The target was the endoribonuclease YbeY from Trueperaceae: MRVEVIDETDRFRHPEVLERALSRLGRELGAGERDVTIVLVDDETIAARNLADRDVEGPTDVLAYPLHEPDDVGLPIVPTLGDILISLDTAERQAPDHGLDTRQEVLVLAAHGLTHLLGHDHPDPESWSAFETAQARVLELTAEDDHG

The starting binder was a nanobody, numbered sequentially along its chain: EVQLQASGGGFVQPGGSLRLSCAASGYTPLISYMGWFRQAPGKEREFVSAINWSDGSTTYYADSVKGRFTISRDNSKNTVYLQMNSLRAEDTATYYCAPSPPGFNPKKPEEYYYWGQGTQVTVSS

In silico complex, binder last:
């Protein structure tokens, strides 16, 4: 999978770790030929999107924006899955309660966003299992490569 | 698997108060919000309140309960509370709690995955 990280906050160290882990995860999930963009933002930016797009006030941790560009001529040929917006401010606040550091929280939120883009947005046991598996897997993929 | 236990329901007179609790146990996946919903007989499940799971920094309320209900979290007990004051007959329902994973809208019942056992609240004259 091709992964681009755009850090609008200029505060996230080593974005290549996130790119590499998500690229491997995406390949394992059968999306090796797809593209995703991860945008790291602050609470103010994501709160504006959350209000505009979901009618919810305040910040959130992650928003996933699937690219709806289906080509109904045979199989859809859309390499781009979409965008994943993550608030670094929210990630910093949430990480301790999950027993994670901020980078691990961002990795988990990115894996969660990727699972959304792959079409797991239904409230059922299969979708829940897919989120849990992707979140656990991304942490495994970084554990040995994470300076250890 | 996660298990959710809602408790604290009962019978109360109009104008009375109840405090509901929701405790999460077992496997604890990543949770962004914990939500309270209610369902009266013959009606669809409706949003009541939600709180940011990690630190309680963000709260949401349905317009029908604003100023009467207060949601809170005990960080040490993996427990969310709903303090219900000035109860009215229309608050009679089964109350459910549910976790909201990252990226879902905490106000929408269709975006919650697991539902706990409900607790009955009955407000009667």
């Amino acid at each position: 999978m091709r992964v681009e990280v755009i850090d609008e906050t200029d505060r996230f160290r080593h974005p290549e770790v996130l790119e590499r882990a998500l690229s491997r995860l995406g390949r394992e999930l059968g999306a090796g030929e797809r593209d995703v963009t991860i945008v790291l933002v602050d609470d103010e930016t994501i709160a504006a999107r959350n209000l505009a797009d979901r009618d919810v006030e305040g910040p959130t941790d992650v928003l996933a924006y699937p690219l709806h560009e289906p080509d109904d001529v045979g199989l859809p040929i859309v390499p781009t899955l979409g965008d994943i917006l993550i608030s670094l401010d929210t990630a910093e606040r949430q990480a301790p309660d999950h027993g994670l550091d901020t980078r691990q929280e961002v990795l988990v939120l990115a894996a969660h966003g990727l699972t959304h883009l792959l079409g797991h947005d239904h409230p059922d046991p299969e979708s829940w299992s897919a989120f849990e598996t992707a979140q656990a897997r991304v942490l495994e993929l970084t554990a040995e490569d994470d300076h250890g | 698997e996660v298990q959710l236990q809602a408790s604290g329901g009962g019978f109360v007179q109009p104008g009375g108060s109840l405090r509901l609790s929701c405790a999460a146990s077992g496997y604890t996946p990543l949770i962004s919000y914990m939500g309270w919903f209610r369902q009266a007989p013959g009606k669809e499940r409706e949003f009541v309140s939600a709180i940011n799971w990690s630190d309680g920094s963000t709260t949401y309320y349905a317009d029908s309960v604003k100023g009467r209900f207060t949601i809170s979290r005990d960080n040490s007990k993996n427990t969310v509370y709903l303090q219900m004051n000035s109860l009215r007959a229309e608050d009679t329902a089964t109350y459910y709690c549910a976790p909201s994973p990252p990226g879902f809208n905490p106000k929408k019942p269709e975006e919650y995955y697991y539902w706990g056992q409900g607790t009955q609240v009955t407000v009667s004259s």

All structures and outcomes here were computed, and none was measured by experiment.

In CDR1, Tyr27 lay against target Glu132, and Leu30 against target His98, Val108 and Gln135. Ser32 and Tyr33 hydrogen-bonded to the target loop carrying Pro59 and Asp61. CDR2 Ser54 met target Gln94 and Asp97, and framework Tyr60 met target Val56 and Glu57. CDR3 stretched across target Arg54, His112, His116, Trp128 and Phe131.

## Trial 1: Ile31Leu/Ser54Thr

Ile31 in CDR1 grazed target His98, and Ser54 rested on target Gln94 and Asp97. According to the structural model, the pair left binding about unchanged, and it was not kept. The Leu31 backbone hydrogen-bonded to target His98, while Thr54 retained only target Gln94. Small gains and losses may have cancelled.

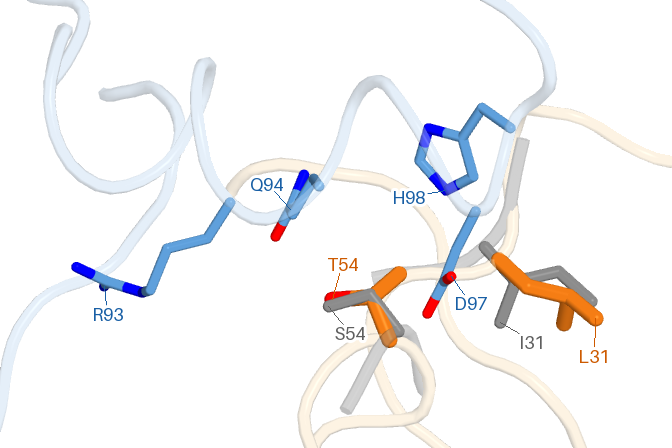
Ile31Leu/Ser54Thr near target Gln94, Asp97 and His98, with old side chains gray, new ones orange and target residues blue. In every panel, a dashed line is a polar contact in that particular model; a bond that most other predictions lack is treated as absent in the text.

## Trial 2: Ser32Tyr/Phe104Thr

Ser32 hydrogen-bonded to target Asp61, and CDR3 Phe104 lay against target His116, Asp121 and Phe131. Predicted affinity stood above that of the starting design, making this the best design so far. Tyr32 covered target Asp61 and Gln94, and the Thr104 backbone hydrogen-bonded to target Arg54. The smaller residue may have let CDR3 settle differently, though neither substitution was isolated.

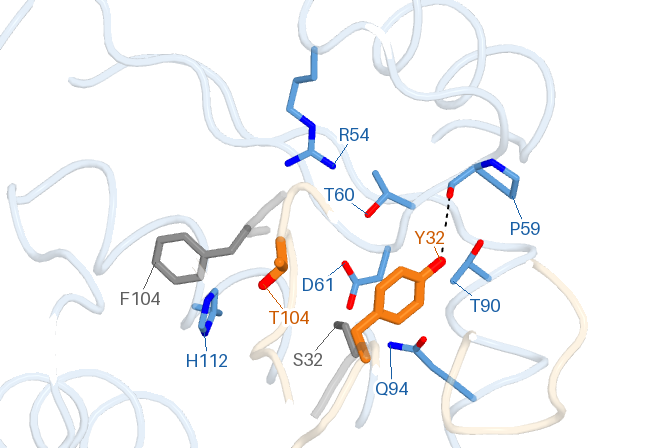
Ser32Tyr/Phe104Thr with target Arg54, Asp61 and Gln94.

## Trial 3: Pro29Leu/Pro101Leu

CDR1 Pro29 touched target Trp128, and CDR3 Pro101 touched target His122 and Trp128. The computed effect on binding was favorable, and both were carried forward. Leu29 had no stable contact, but Leu101 reached target His112, Trp128 and Phe131. Its longer hydrophobic side chain plausibly suited this aromatic patch, although the gain belonged to the pair.

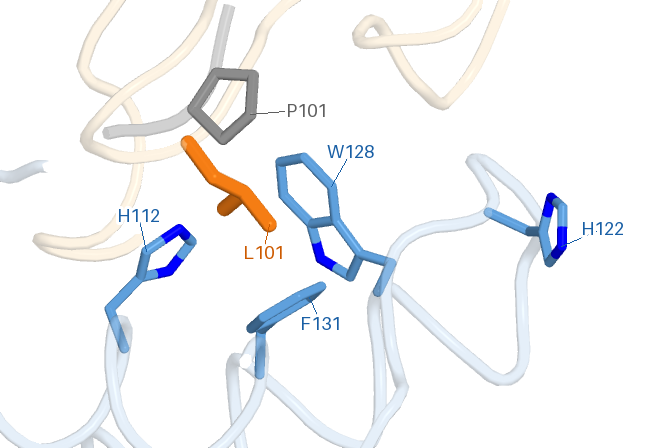
Pro101Leu among target His112, Trp128 and Phe131.

## Trial 4: Asn52Tyr/Ser54Met

In CDR2, Asn52 brushed target Gln94, while Ser54 touched it and hydrogen-bonded to target His98. The model predicted a large drop in binding, so the pair was dropped. No reliable complex emerged. Two larger side chains may have crowded this polar helix.

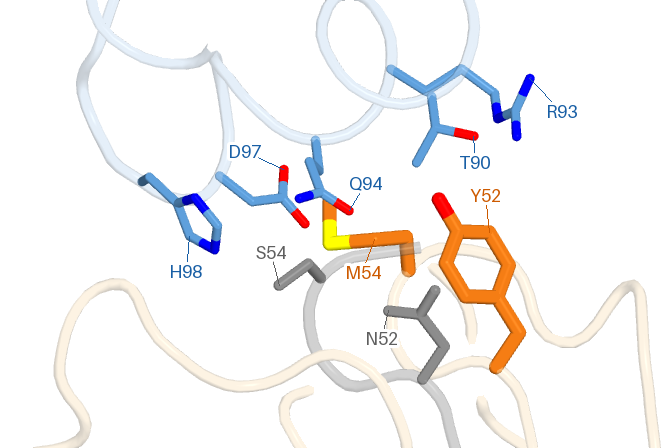
Asn52Tyr/Ser54Met beside target Gln94, Asp97 and His98.

## Trial 5: Leu30Lys/Ser100His

Leu30 had no stable target contact at this stage, and CDR3 Ser100 only skimmed target Trp128. Predicted affinity fell far below that of the best design so far, and neither was kept. The binder could not be placed with confidence, and the sparse earlier contacts did not explain why.

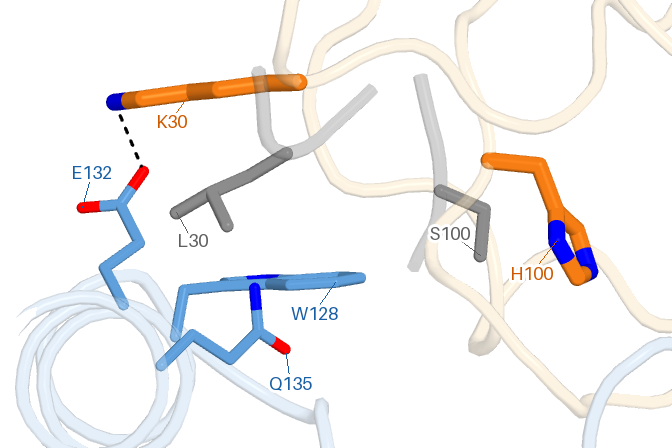
Leu30Lys/Ser100His near target Trp128, Glu132 and Gln135.

## Trial 6: Tyr33Arg/Ser54Asn

Tyr33 hydrogen-bonded to target Thr60, and Ser54 contacted target Gln94 and His98. The computed verdict on binding was strongly unfavorable, and the pair was discarded. The binding pose became uncertain. Replacing an aromatic ring with a flexible, charged chain may have unsettled CDR1, but Asn54 could equally have been responsible.

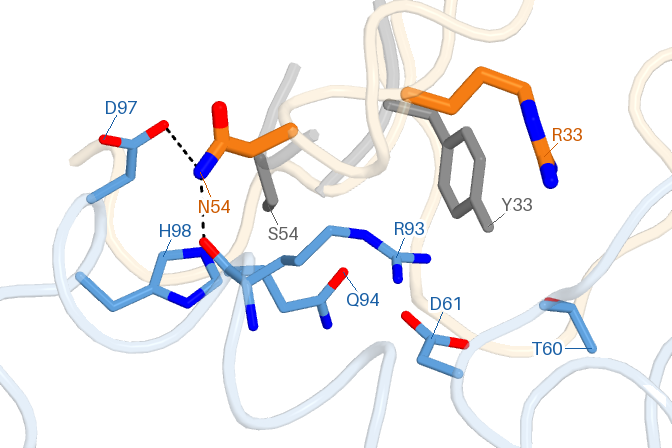
Tyr33Arg/Ser54Asn with target Thr60, Asp61, Gln94 and His98.

## Trial 7: Asn52Tyr

Asn52 made only glancing contact with target Gln94. In the model, the substitution weakened binding, and Asn52 stayed. Tyr52 hydrogen-bonded to target Gln94, but Tyr33 lost its bond to target Thr60 and Ser54 traded target His98 for Asp97. The ring apparently gained its bond by disturbing its neighbors.

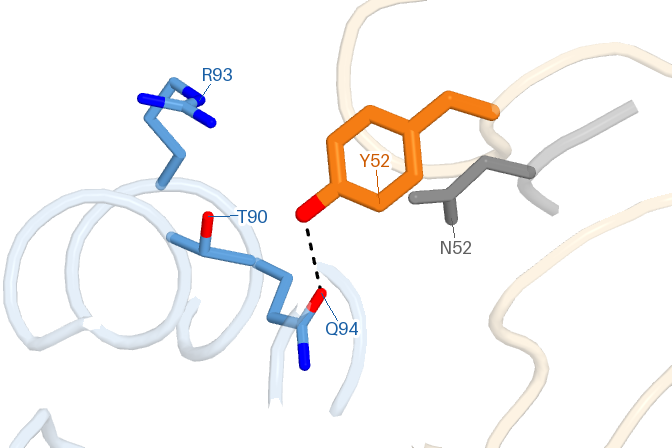
Asn52Tyr beside target Thr90, Arg93 and Gln94.

## Trial 8: Tyr32Leu

Tyr32 lay against target Gln94, His98, Glu105 and Leu109, hydrogen-bonding to Glu105. Predicted affinity rose above that of the best design so far, and Leu32 was adopted. It touched only target Asp61, and binder Arg73 lost a salt bridge to target Asp97. However, binder Tyr60 regained a hydrogen bond to the target Glu57 backbone. The more compact side chain may have seated the binder better despite touching less.

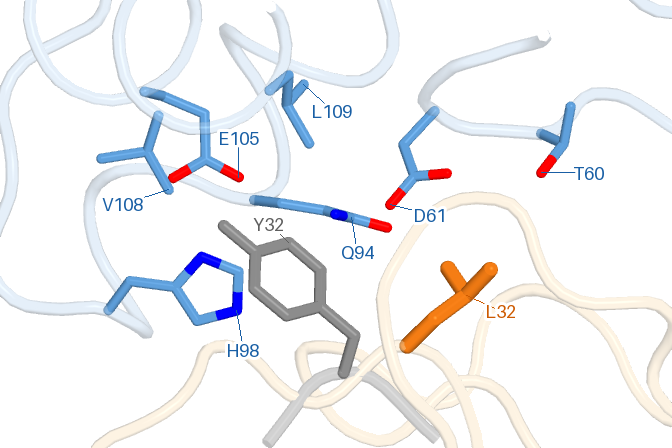
Tyr32Leu with target Asp61, Gln94, His98 and Glu105.

## Trial 9: Tyr112Phe

Tyr112 in CDR3 had no lasting contact with the target. The predicted effect on binding was unfavorable, so tyrosine remained. Phe112 made no contact either, but Leu101 lost target Phe131. The missing hydroxyl may have helped hold CDR3 in shape.

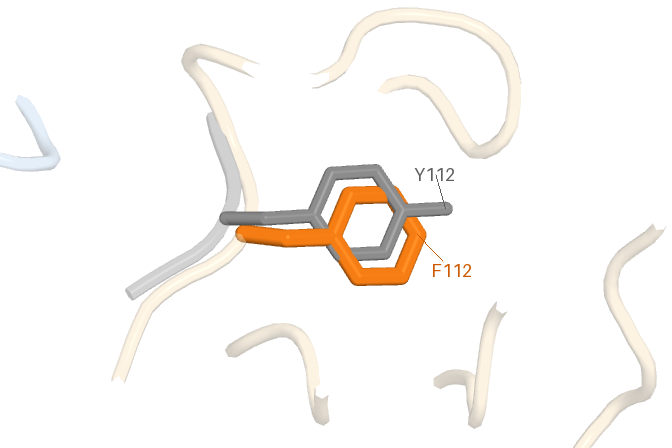
Tyr112Phe, with no target residue close enough to draw.

## Trial 10: Ser54Met/Thr104Phe

Ser54 rested on target Gln94 and Asp97, while Thr104 touched target His122 and bonded through its backbone to target Arg54. The model predicted much weaker binding, and the pair was set aside. Met54 added target His98, and Phe104 spread from target His116 to Phe131. Yet binder Gly103 lost its backbone hydrogen bonds to target Arg54 and Asp61, suggesting that the extra packing came at the expense of loop geometry.

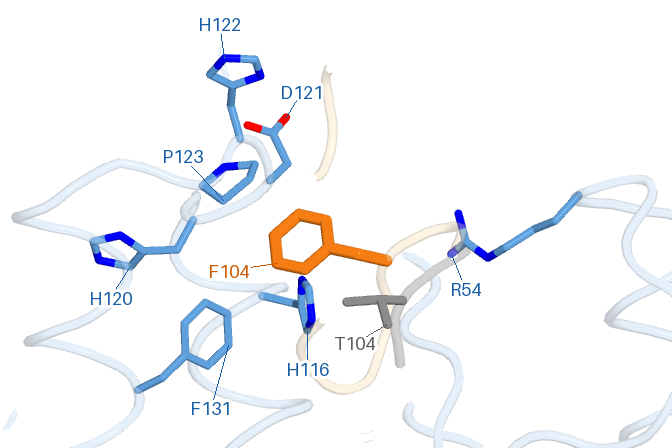
Thr104Phe with target Arg54, His116, His122 and Phe131.

## Trial 11: Ile31Leu/Tyr114Pro

Ile31 grazed target His98, and CDR3 Tyr114 had no stable contact. Computed affinity exceeded that of the best design so far, and both were kept. Leu31 remained peripheral, while Pro114 settled on target Trp128. Binder Tyr113 gained target Asp124 and Pro125, and the Leu30 backbone bonded to target Gln135. Proline may have stiffened the end of CDR3 usefully, though it was not tested alone.

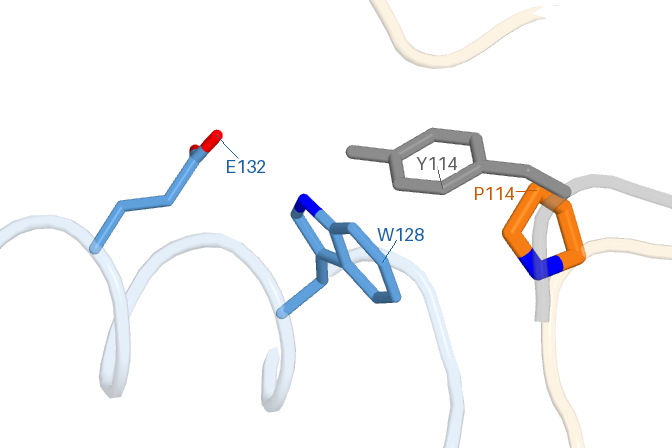
Tyr114Pro near target Trp128 and Glu132.

## Trial 12: Leu29Lys/Tyr112Trp

Leu29 by now lay against target Trp128, Phe131, Glu132 and Gln135, while Tyr112 brushed target Pro123. The computed call on binding was strongly unfavorable, and neither was retained. No trustworthy pose was found. Lysine may have suited the aromatic patch poorly despite the nearby glutamate, or tryptophan may have distorted CDR3.

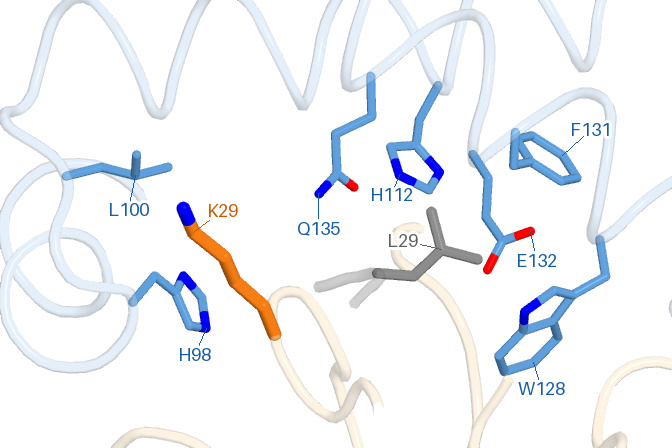
Leu29Lys laid onto the earlier design's pose, with target Trp128, Phe131, Glu132 and Gln135.

## Trial 13: Thr104Glu/Pro106Tyr

The Thr104 backbone bonded to target Arg54, and CDR3 Pro106 rested on target Val56. According to the model, binding decreased sharply, and the pair was rejected. Both contacts survived, though binder Tyr60 lost target Val56. The contacts hardly explained so large a fall. A new negative charge near target Asp121, or the loss of proline's rigidity, may have contributed.

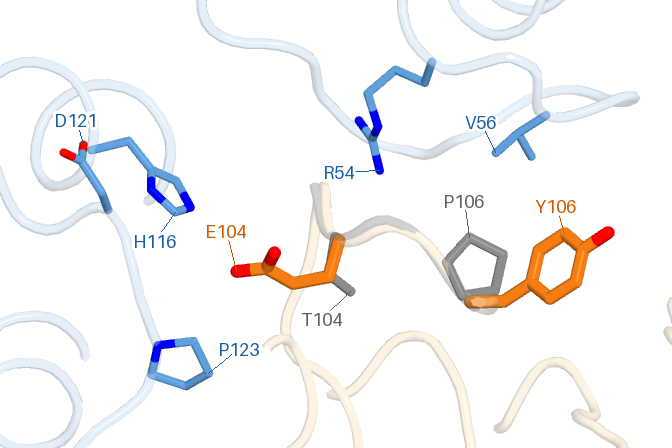
Thr104Glu/Pro106Tyr with target Arg54, Val56 and Asp121.

## Trial 14: Leu30Lys/Pro102Val

Leu30 contacted target His98, Val108 and Gln135, and CDR3 Pro102 sat on target Leu109 and His112. Predicted affinity lay far below that of the best design so far, which was retained. The model could not settle on a pose. A charge beside target Val108 and a loosened CDR3 were both plausible causes.

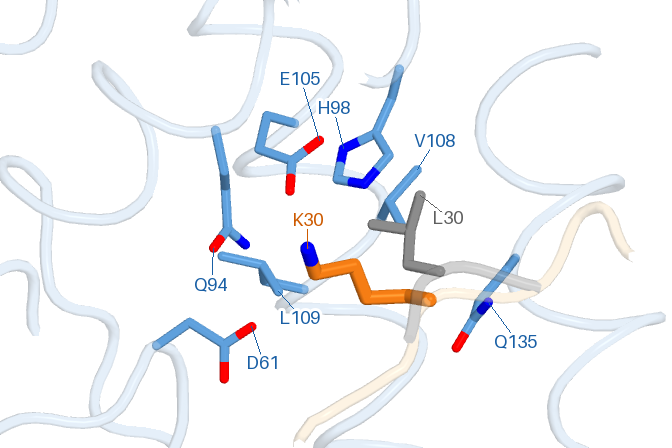
Leu30Lys near target His98, Val108 and Gln135.

## Trial 15: Leu101Glu/Gly103Gln

Leu101 lay on target Trp128 and Phe131, and the Gly103 backbone bonded to target Arg54 and Asp61. The predicted effect on binding was very unfavorable, and the pair was not kept. Glu101 hydrogen-bonded to target His112 and His116 but left Phe131. Gln103 reached target Leu63 and Ala64 but lost Asp61, and binder Thr28 lost its bonds to target Glu132 and Gln135. The new bonds probably could not repay the cost of burying polar groups.

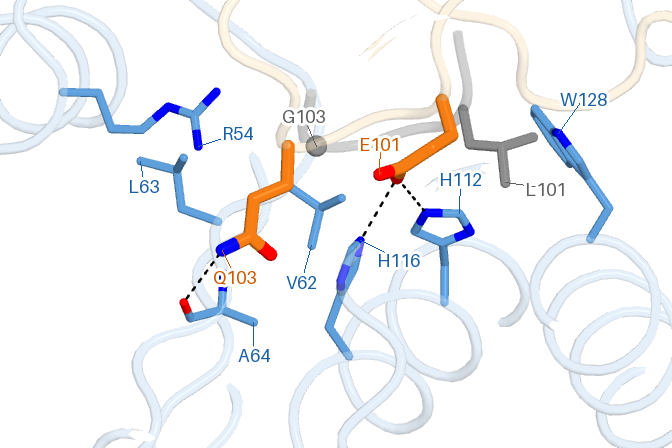
Leu101Glu/Gly103Gln among target Arg54, Ala64, His112, His116 and Trp128.

## Trial 16: Asn52Tyr/Pro102Ile

Asn52 hydrogen-bonded to target Gln94, and Pro102 rested on target Leu109 and His112. Modelled binding weakened greatly, and both were discarded. No dependable complex formed. Tyr52 had already scored worse alone, and isoleucine, like valine, may have lacked the backbone constraint that proline supplied.

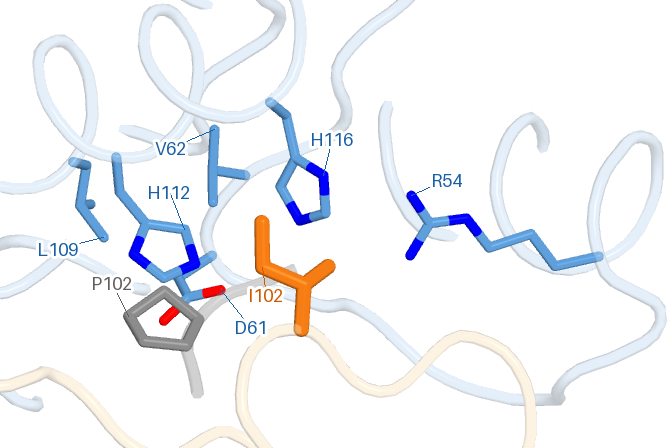
Pro102Ile with target Leu109, His112 and His116.

## Trial 17: Leu32Phe/Tyr33Gly

Leu32 touched target Asp61, and Tyr33 skimmed target Pro59 and Thr60. Predicted affinity ended far below that of the best design so far, so neither was adopted. The binder shifted, with Phe32 moving to target Trp128 and Gly33 making no stable contact. Tyr33 may have supported the loops, or the ring at position 32 may have forced the move.

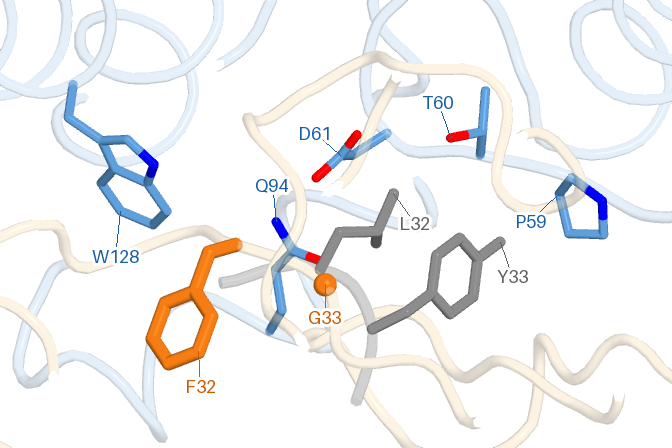
Leu32Phe/Tyr33Gly with target Pro59, Thr60, Asp61 and Trp128.

## Trial 18: Leu32Tyr/Pro114Tyr

Leu32 lay against target Asp61, and Pro114 against target Trp128. The computed effect on binding was strongly unfavorable, and the pair was dropped. Tyr32 recovered its hydrogen bond to target Glu105, and Tyr114 still touched target Trp128, but binder Leu29 lost target Phe131 and Gln135. The larger rings probably displaced CDR1, consistent with the advantage of Leu32 in trial 8.

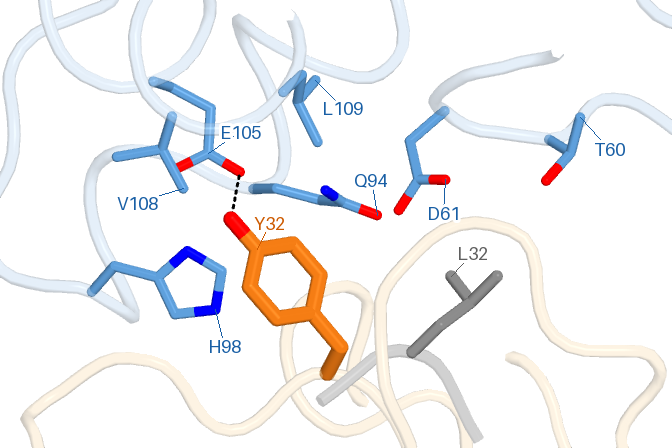
Leu32Tyr with target Asp61, Gln94, His98 and Glu105.

## What the target wants

The best design overall came from trial 11: EVQLQASGGGFVQPGGSLRLSCAASGYTLLLLYMGWFRQAPGKEREFVSAINWSDGSTTYYADSVKGRFTISRDNSKNTVYLQMNSLRAEDTATYYCAPSLPGTNPKKPEEYYPWGQGTQVTVSS

It carried Pro29Leu/Ile31Leu/Ser32Leu/Pro101Leu/Phe104Thr/Tyr114Pro. Its interface was modelled with confidence, and it was predicted to bind far better than the start.

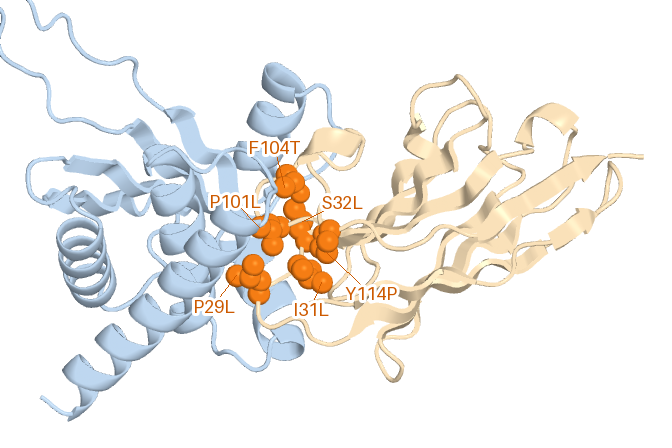
The final complex, with the target pale blue, the binder pale orange and side chains that differ from the start as orange spheres.

The predictions favored nonpolar cover for the target's helices. Binder Leu29 and Leu101 lay on target Trp128 and Phe131, with Tyr113 and Pro114 also on that tryptophan. Binder Leu30 covered target His98 and Val108, and Pro102 covered target Leu109 and His112.

At polar sites they favored small residues: binder Thr28 at target Glu132 and Gln135, Asn52 and Ser54 at target Gln94, and Gly103 and Thr104 offering backbone bonds to target Arg54. Leucine was preferred to tyrosine at binder position 32, beside target Asp61, and tyrosine to phenylalanine at 112, away from the main contacts.

The predictions argued against charges at binder positions 29, 30, 33, 101 and 104, added bulk at 52, 54, 103 and 104, and replacing Pro102. Most of these warnings came from paired substitutions, so individual blame remained uncertain. Extra contacts were repeatedly a poor bargain when they disturbed the loops already in place.